# Nanobody designs against TsaE

The target was tRNA threonylcarbamoyladenosine biosynthesis protein TsaE from Bacillota.

Target sequence: MKKYISKSMEDTKNLGEKLGKLLKKGDIVLLYGDLGSGKTVFAKGIGKGLGIEGEVTSPTFTLVNEHHGREKFYHFDLYRIDDYAELYEIGYEEYFYNEAVCAVEWPERLGPLIPKERLEVLIEKGEEEDLRIITLNAFGKRYEELLKEMD

Starting nanobody, numbered sequentially along the chain: QVQLQESGGGLVQPGGSLRLSCAASGFTYETLSQSWVRQAPGEGREWVSAIRQKDGATYYADSVKGRFTIARDNVKNTLYLLMDSLKSDDTAVYYCARIVYDPEQKTIGRIWGQGTQVTVSS

This is the structural model for those sequences.
């Protein structure tokens, strides 16, 4: 487990970028936090760390955005998923388990489909308006090694 | 211009049957799946059934398994839900939906129909 203090959206994005530079194909990152906590800002950072030049956005009706950088990058926004069974409809395994990097917002909507091996990022608001406490938890040997590289 | 339109809802007695249809028009996206979702009065939406476009694999919620059958007609671009052994708990507005891929935007998103009312009552 590693815990970070972020004092601004730029700090949050920079942490995401640091992580993104270390991500490899097959890595799955689950982004937890309340609405407005900074999950999308963190995901934009990940994209930048993967060398993606364009905007990493989360349009209102979109479930998955596909990007191409150093690795193929899938950005999921599951806010509007009502039942985890809907993920079978899109063949979510082909995104999670097929040589790409995945970042998943609102991973609570995965229910029992949460991958056993994953990196969890929890973004919590601190005592001050712009303060964020960002906690990274590793599940699996790959992600334990990844966290050691994060300093 | 992309539209999904449900039909075939109505009033039926417990134990009865209905066939819902969902006609699609104006589609230029790649369809990844087609599904039925229902919403009973005062409740959240409940996913009911889906069919995956690429291989025709079917999926059912436990609450309808063995009673409902999802089917598609790719020539007519129509999705069906055959509902047998209907119960009062099946009373809801039934929506069809498609999950689609937009190759220009490189996005996957969902398109909803307007809904059709199913009422199971004596």
């Amino acid at each position: 487990m590693k815990k970070y203090i972020s004092k601004s959206m730029e700090d949050t994005k920079n942490l995401g970028e640091k992580l993104g530079k270390l991500l490899k194909k097959g890595d799955i990152v689950l982004l937890y936090g309340d609405l407005g906590s900074g999950k999308t800002v963190f995901a934009k950072g990940i994209g930048k760390g993967l060398g993606i030049e364009g905007e990493v956005t989360s349009p209102t009706f979109t479930l998955v955005n596909e990007h191409h950088g150093r690795e193929k990058f899938y950005h999921f926004d599951l806010y509007r998923i009502d039942d985890y069974a809907e993920l079978y409809e899109i063949g979510y395994e082909e995104y999670f388990y097929n040589e790409a990097v995945c970042a998943v917002e609102w991973p609570e909507r995965l229910g029992p489909l949460i991958p056993k091996e994953r990196l969890e990022v929890l973004i919590e608001k601190g005592e001050e308006e712009d303060l964020r406490i960002i906690t990274l938890n590793a599940f699996g040997k790959r992600y334990e090694e990844l966290l050691k590289e994060m300093d | 211009q992309v539209q999904l339109q449900e039909s075939g809802g109505g009033l039926v007695q417990p134990g009865g049957s209905l066939r819902l249809s969902c006609a699609a028009s104006g589609f230029t996206y790649e369809t990844l799946s087609q599904s039925w979702v229902r919403q009973a009065p005062g409740e959240g939406r409940e996913w009911v059934s889906a069919i995956r476009q690429k291989d025709g694999a079917t999926y059912y919620a436990d609450s309808v398994k063995g009673r409902f059958t999802i089917a598609r007609d790719n020539v007519k671009n129509t999705l069906y839900l055959l509902m047998d052994s209907l119960k009062s708990d099946d009373t809801a507005v039934y929506y069809c939906a498609r999950i689609v891929y937009d190759p220009e935007q490189k996005t996957i998103g969902r398109i909803w129909g307007q809904g059709t009312q199913v009422t199971v009552s004596s």

All structures and binding outcomes described here were predicted by computation, and none was measured.

## CDR2 and the acidic surface

The first design carried D55→N, at a CDR2 position with no stable target contact. It ranked level with the starting nanobody, which was retained. N55 also lacked a stable contact, probably explaining the tolerance, while the salt bridge to target E94 passed from binder K54 to R52.

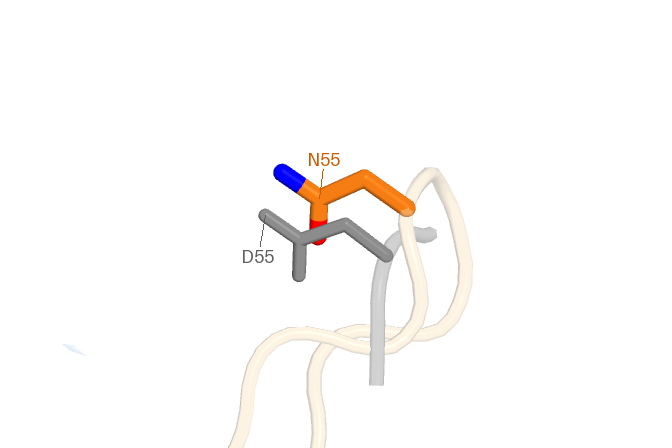
Binder change D55→N, with the old side chain gray and the new one orange; target residues, blue in other close-ups, are too distant to appear. Each close-up shows one of several predicted models, with close polar atoms joined by dashes; the description keeps to bonds found in a majority of the models.

I99→V/Y101→F/R110→L altered CDR3, where I99 lay against target E89 and I90, Y101 hydrogen-bonded to target E66, and R110 formed a salt bridge with target E86. The design was predicted to bind far more weakly and could not be placed reliably on TsaE. Losing both the hydroxyl and the positive charge that paired with glutamates may have been responsible.

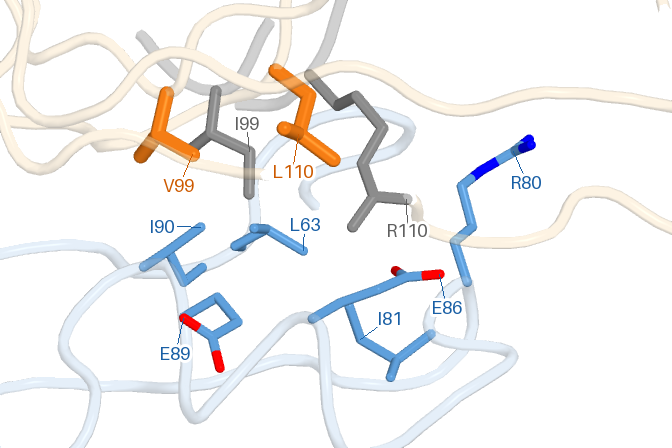
Binder changes I99→V/R110→L near target L63, E86, E89 and I90.

In S33→G/K54→I/T107→S, the replaced residues had respectively hydrogen-bonded to target E89, paired with E94 and rested on T62. The combination was predicted to be tolerated, without gain, so the starting nanobody remained the best design so far. Binder G33 only grazed target E89, and I54 had no stable partner. New contacts may have compensated: the binder's Q34 backbone bonded to target E89, and S107 met target N65.

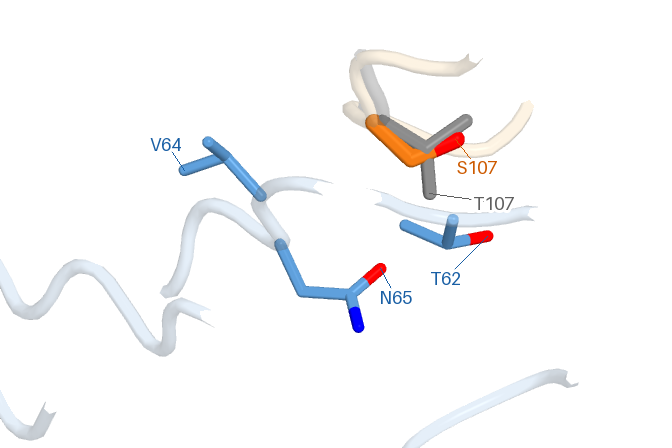
Binder change T107→S beside target T62, V64 and N65.

## CDR3 and CDR1 around target T62 and E89

G109→W replaced a CDR3 glycine that only brushed target F61, T62 and L63. This design was expected to be a stronger binder and was carried forward. The tryptophan settled against target T62. Added contact surface may have helped, as may the reduced backbone flexibility that comes with replacing glycine.

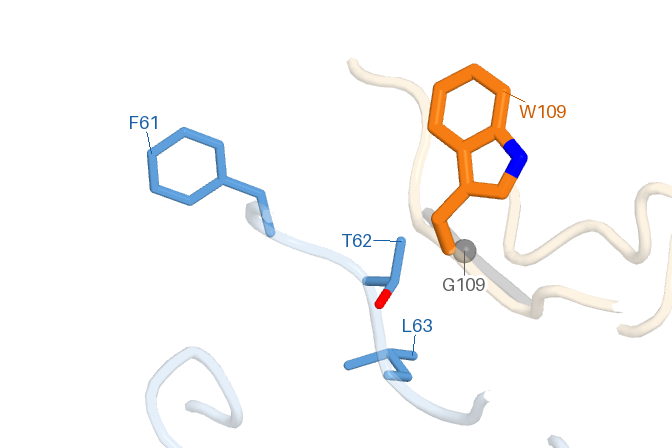
Binder change G109→W beside target F61, T62 and L63.

Next came L32→Y/S33→L/Y101→R. Binder L32 had made slight contact with target E89, while S33 and Y101 hydrogen-bonded to target E89 and E66, respectively. The design ranked far lower, yielded no dependable complex and was dropped. Leucine at 33 may have crowded the glutamate while removing its bonding partner, although the changes were not separated.

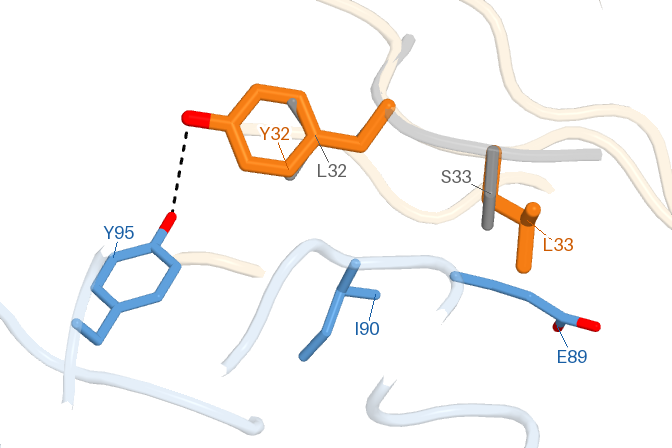
Binder changes L32→Y/S33→L near target E89, I90 and Y95.

## Contacts with target E66, H68 and Y88

Y59→R/I99→N/K106→R spanned the interface. Binder Y59 had rested on target Y88, and I99 on target L63, E89 and I90. Binder K106 lay along target E66 and H68, sharing a backbone hydrogen bond with E66. Predicted to bind more tightly, this became the best design so far.

R59 kept the contact with target Y88, and N99 hydrogen-bonded to target E89. R106 preserved the lysine's contacts and added a hydrogen bond to target H68, while binder R110 gained a salt bridge to target E89. More positive charge and hydrogen-bond donors plausibly suited this acidic surface, but no single change could be credited.

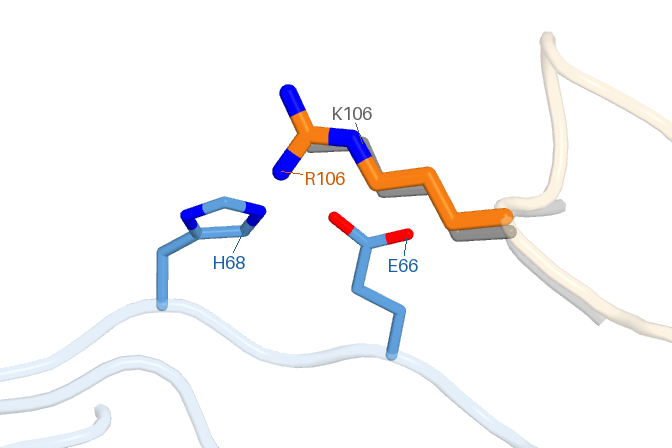
Binder change K106→R beside target E66 and H68.

R52→I/Y101→K/R106→H replaced residues that hydrogen-bonded to the target at the Y88 backbone, at E66, and at E66 and H68, respectively. The result was expected to be a weaker binder and was not kept. I52 touched target E89, K101 scarcely reached target Y95, and H106 leaned on target E66. The hydrogen bonds had disappeared, a likely reason for the decline.

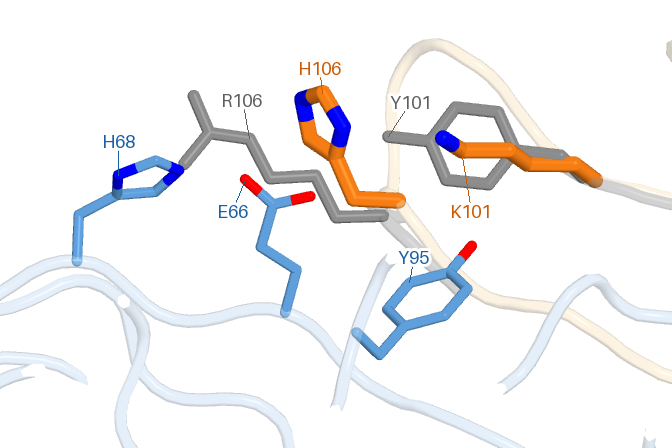
Binder changes Y101→K/R106→H near target E66, H68 and Y95.

## The surroundings of target E89 and I90

S33→Y changed only the CDR1 serine that sat against target E89 and hydrogen-bonded to it. It was predicted to be severely damaging, and serine was retained. No reliable binding arrangement emerged, suggesting that an aromatic ring was too large here, even one bearing a hydroxyl.

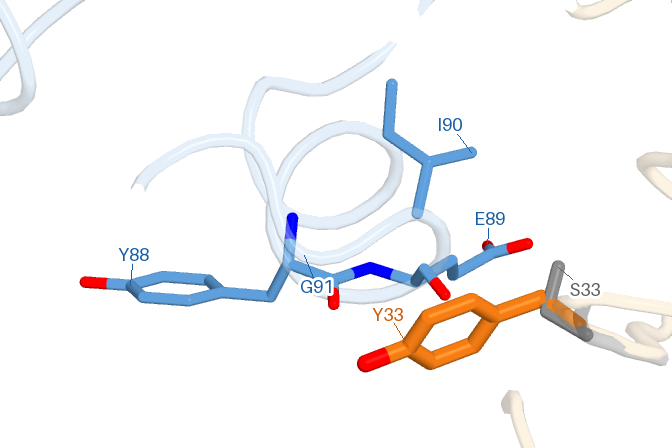
Binder change S33→Y, overlaid on the earlier design's pose, with target Y88, E89, I90 and G91.

S33→H/N99→Y/I108→M replaced two binder residues bonded to target E89, along with I108, which bonded to the backbone of target L63 and V64 and nestled against those residues and Y95. This design ranked far below the best design so far and was discarded. Its placement was uncertain, so crowding by the rings at 33 and 99 remained an inference, and the methionine's effect was unknown.

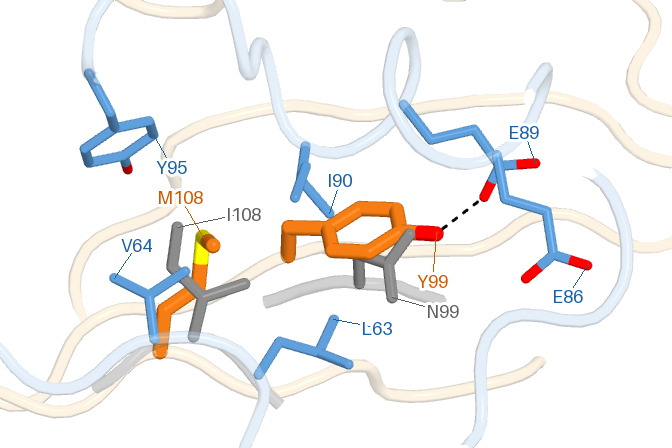
Binder changes N99→Y/I108→M near target L63, V64, E89, I90 and Y95.

D55→N/N99→I combined a change at a position without stable contacts with reversal of the asparagine that bonded to target E89 and touched I90. The pair was predicted to be advantageous, and both changes were carried forward. I99 again fitted against target L63, E89 and I90, and binder S35 gained a hydrogen bond to E89, although binder K54 lost its salt bridge to target E94. Because N55 still had no partner and had been neutral in the starting nanobody, restored hydrophobic contact at 99 was the likelier cause.

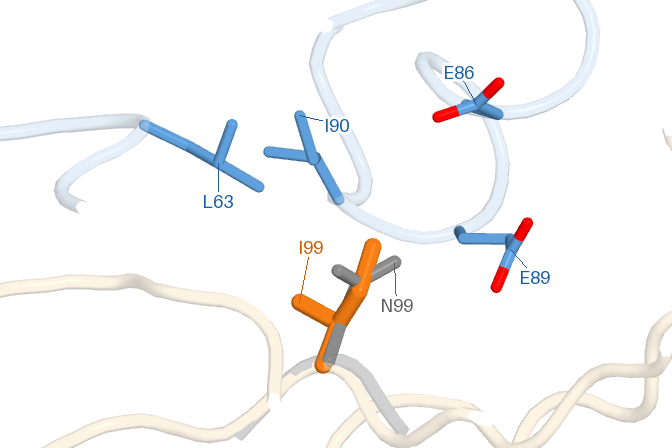
Binder change N99→I among target L63, E86, E89 and I90.

S33→G, this time alone, removed the side chain that hydrogen-bonded to target E89. The design was predicted to bind more weakly and was set aside. Glycine hardly contacted the glutamate, and new salt bridges from binder R52 and K54 to target E93 and E94 apparently did not make up the loss. Its earlier tolerance may have depended on the accompanying changes or the different parent sequence.

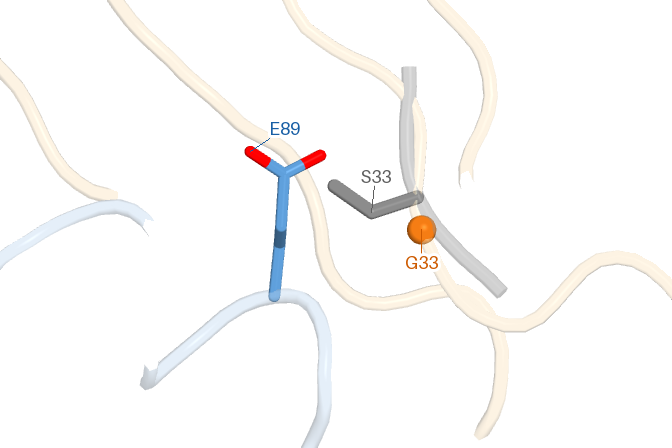
Binder change S33→G beside target E89.

## CDR3 along the target strand and near E86

In R59→Y/R106→G/T107→V, the old side chains had contacted the target at Y88, at E66 and H68, and at T62, respectively. The design ranked lower and was not adopted. Y59 and V107 kept their predecessors' partners, whereas G106 retained only the backbone bond to target E66. Lost side-chain contact, greater flexibility or reduced positive charge could each have contributed.

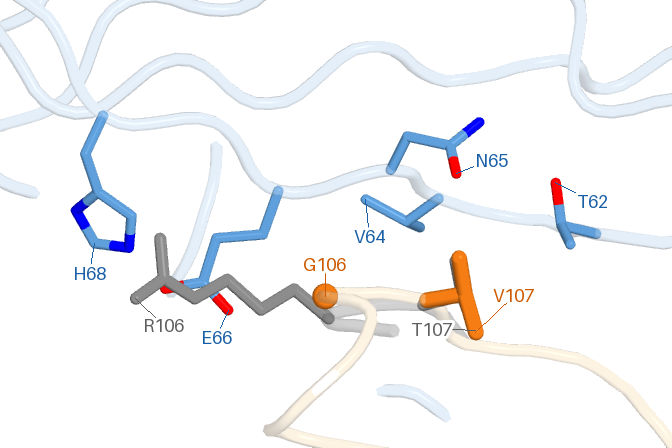
Binder changes R106→G/T107→V along target T62, V64, N65, E66 and H68.

W109→V replaced a tryptophan that, in the best design so far, now only skimmed target F61, T62 and L63. Predicted binding was essentially unchanged, and tryptophan stayed. Valine rested against target T62, suggesting that the earlier gain over glycine did not require a large aromatic ring.

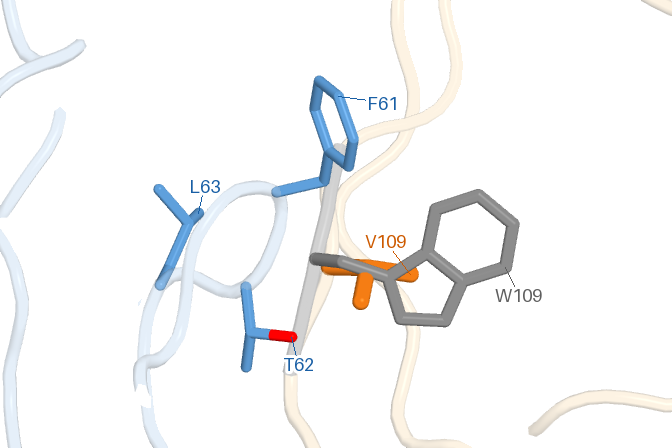
Binder change W109→V beside target F61, T62 and L63.

S33→G/W109→Y/R110→Y altered that same lightly engaged tryptophan, the serine bonded to target E89 and the arginine paired with target E86. A much weaker binder was predicted, and the changes were dropped. G33 and Y109 made only marginal contacts, and Y110 offered target E86 a hydrogen bond in place of the salt bridge. The decline exceeded that for S33→G alone, possibly reflecting this lost charge pairing, despite new salt bridges elsewhere.

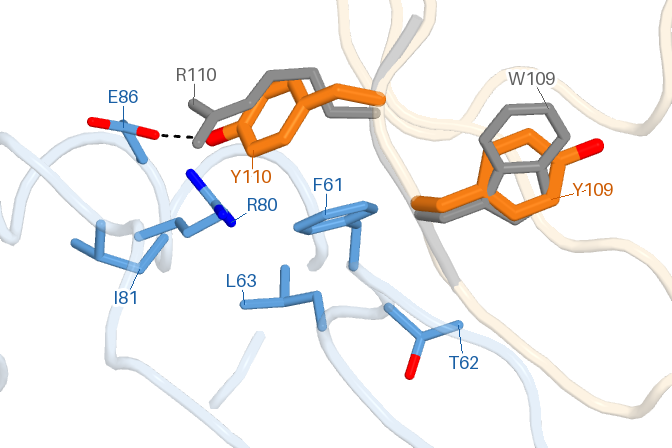
Binder changes W109→Y/R110→Y near target F61, T62, L63 and E86.

## CDR2 and CDR3 facing target E89

A50→R/I99→N replaced a small CDR2 residue lying against target E89 and the isoleucine touching target L63, E89 and I90. The design ranked far lower, had no trustworthy docked arrangement and was not kept. Since N99 had been compatible with a well-defined complex earlier, arginine at 50 was the likelier main cause. Its bulk may have outweighed any attraction to the glutamate.

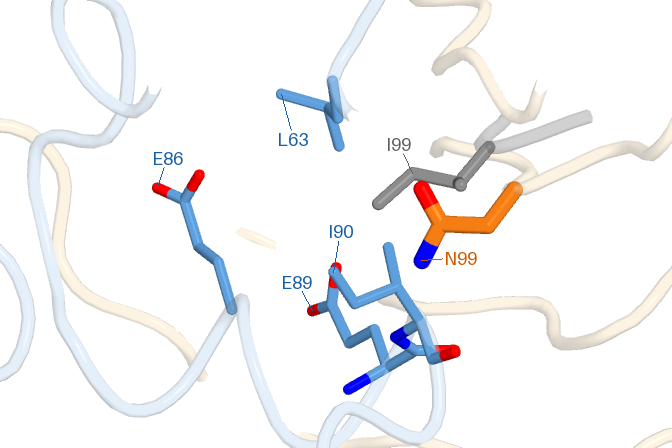
Binder change I99→N near target L63, E86, E89 and I90.

## The interface as a whole

The best design overall carried D55→N/Y59→R/K106→R/G109→W. It was predicted to bind far more tightly than the starting nanobody, through a confidently modelled interface.

Final sequence: QVQLQESGGGLVQPGGSLRLSCAASGFTYETLSQSWVRQAPGEGREWVSAIRQKNGATRYADSVKGRFTIARDNVKNTLYLLMDSLKSDDTAVYYCARIVYDPEQRTIWRIWGQGTQVTVSS

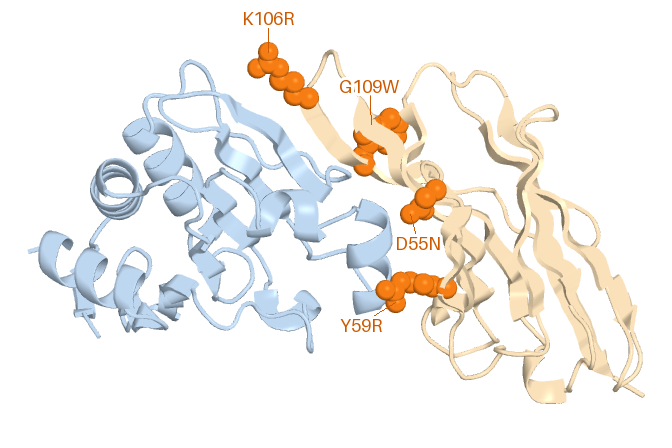
The final complex, with TsaE pale blue, the nanobody pale orange and side chains that differ from the start as orange spheres.

The predictions favored a binder that surrounded target E89 with hydrogen-bond donors, supplied by S33, S35 and framework W47, alongside a small residue at 50 and hydrophobic isoleucine at 99. They also favored CDR3 backbone pairing, from binder positions 106 and 108 to target L63, V64 and E66, with nonpolar I108 against target V64 and Y95. The preferred design kept tyrosine at 101 for target E66 and arginine at 110 for target E86, and placed arginines at 59 and 106, although these positions were only changed in combinations. At binder position 109, tryptophan outranked glycine, and valine served about as well.

Designs ranked lower when they put bulky residues at binder positions 33 or 50, or stripped CDR3 of its polar contacts with target E66 and E86. Extra salt bridges to target E93 and E94 did not rescue predicted binding once the serine at 33 was lost from the best design.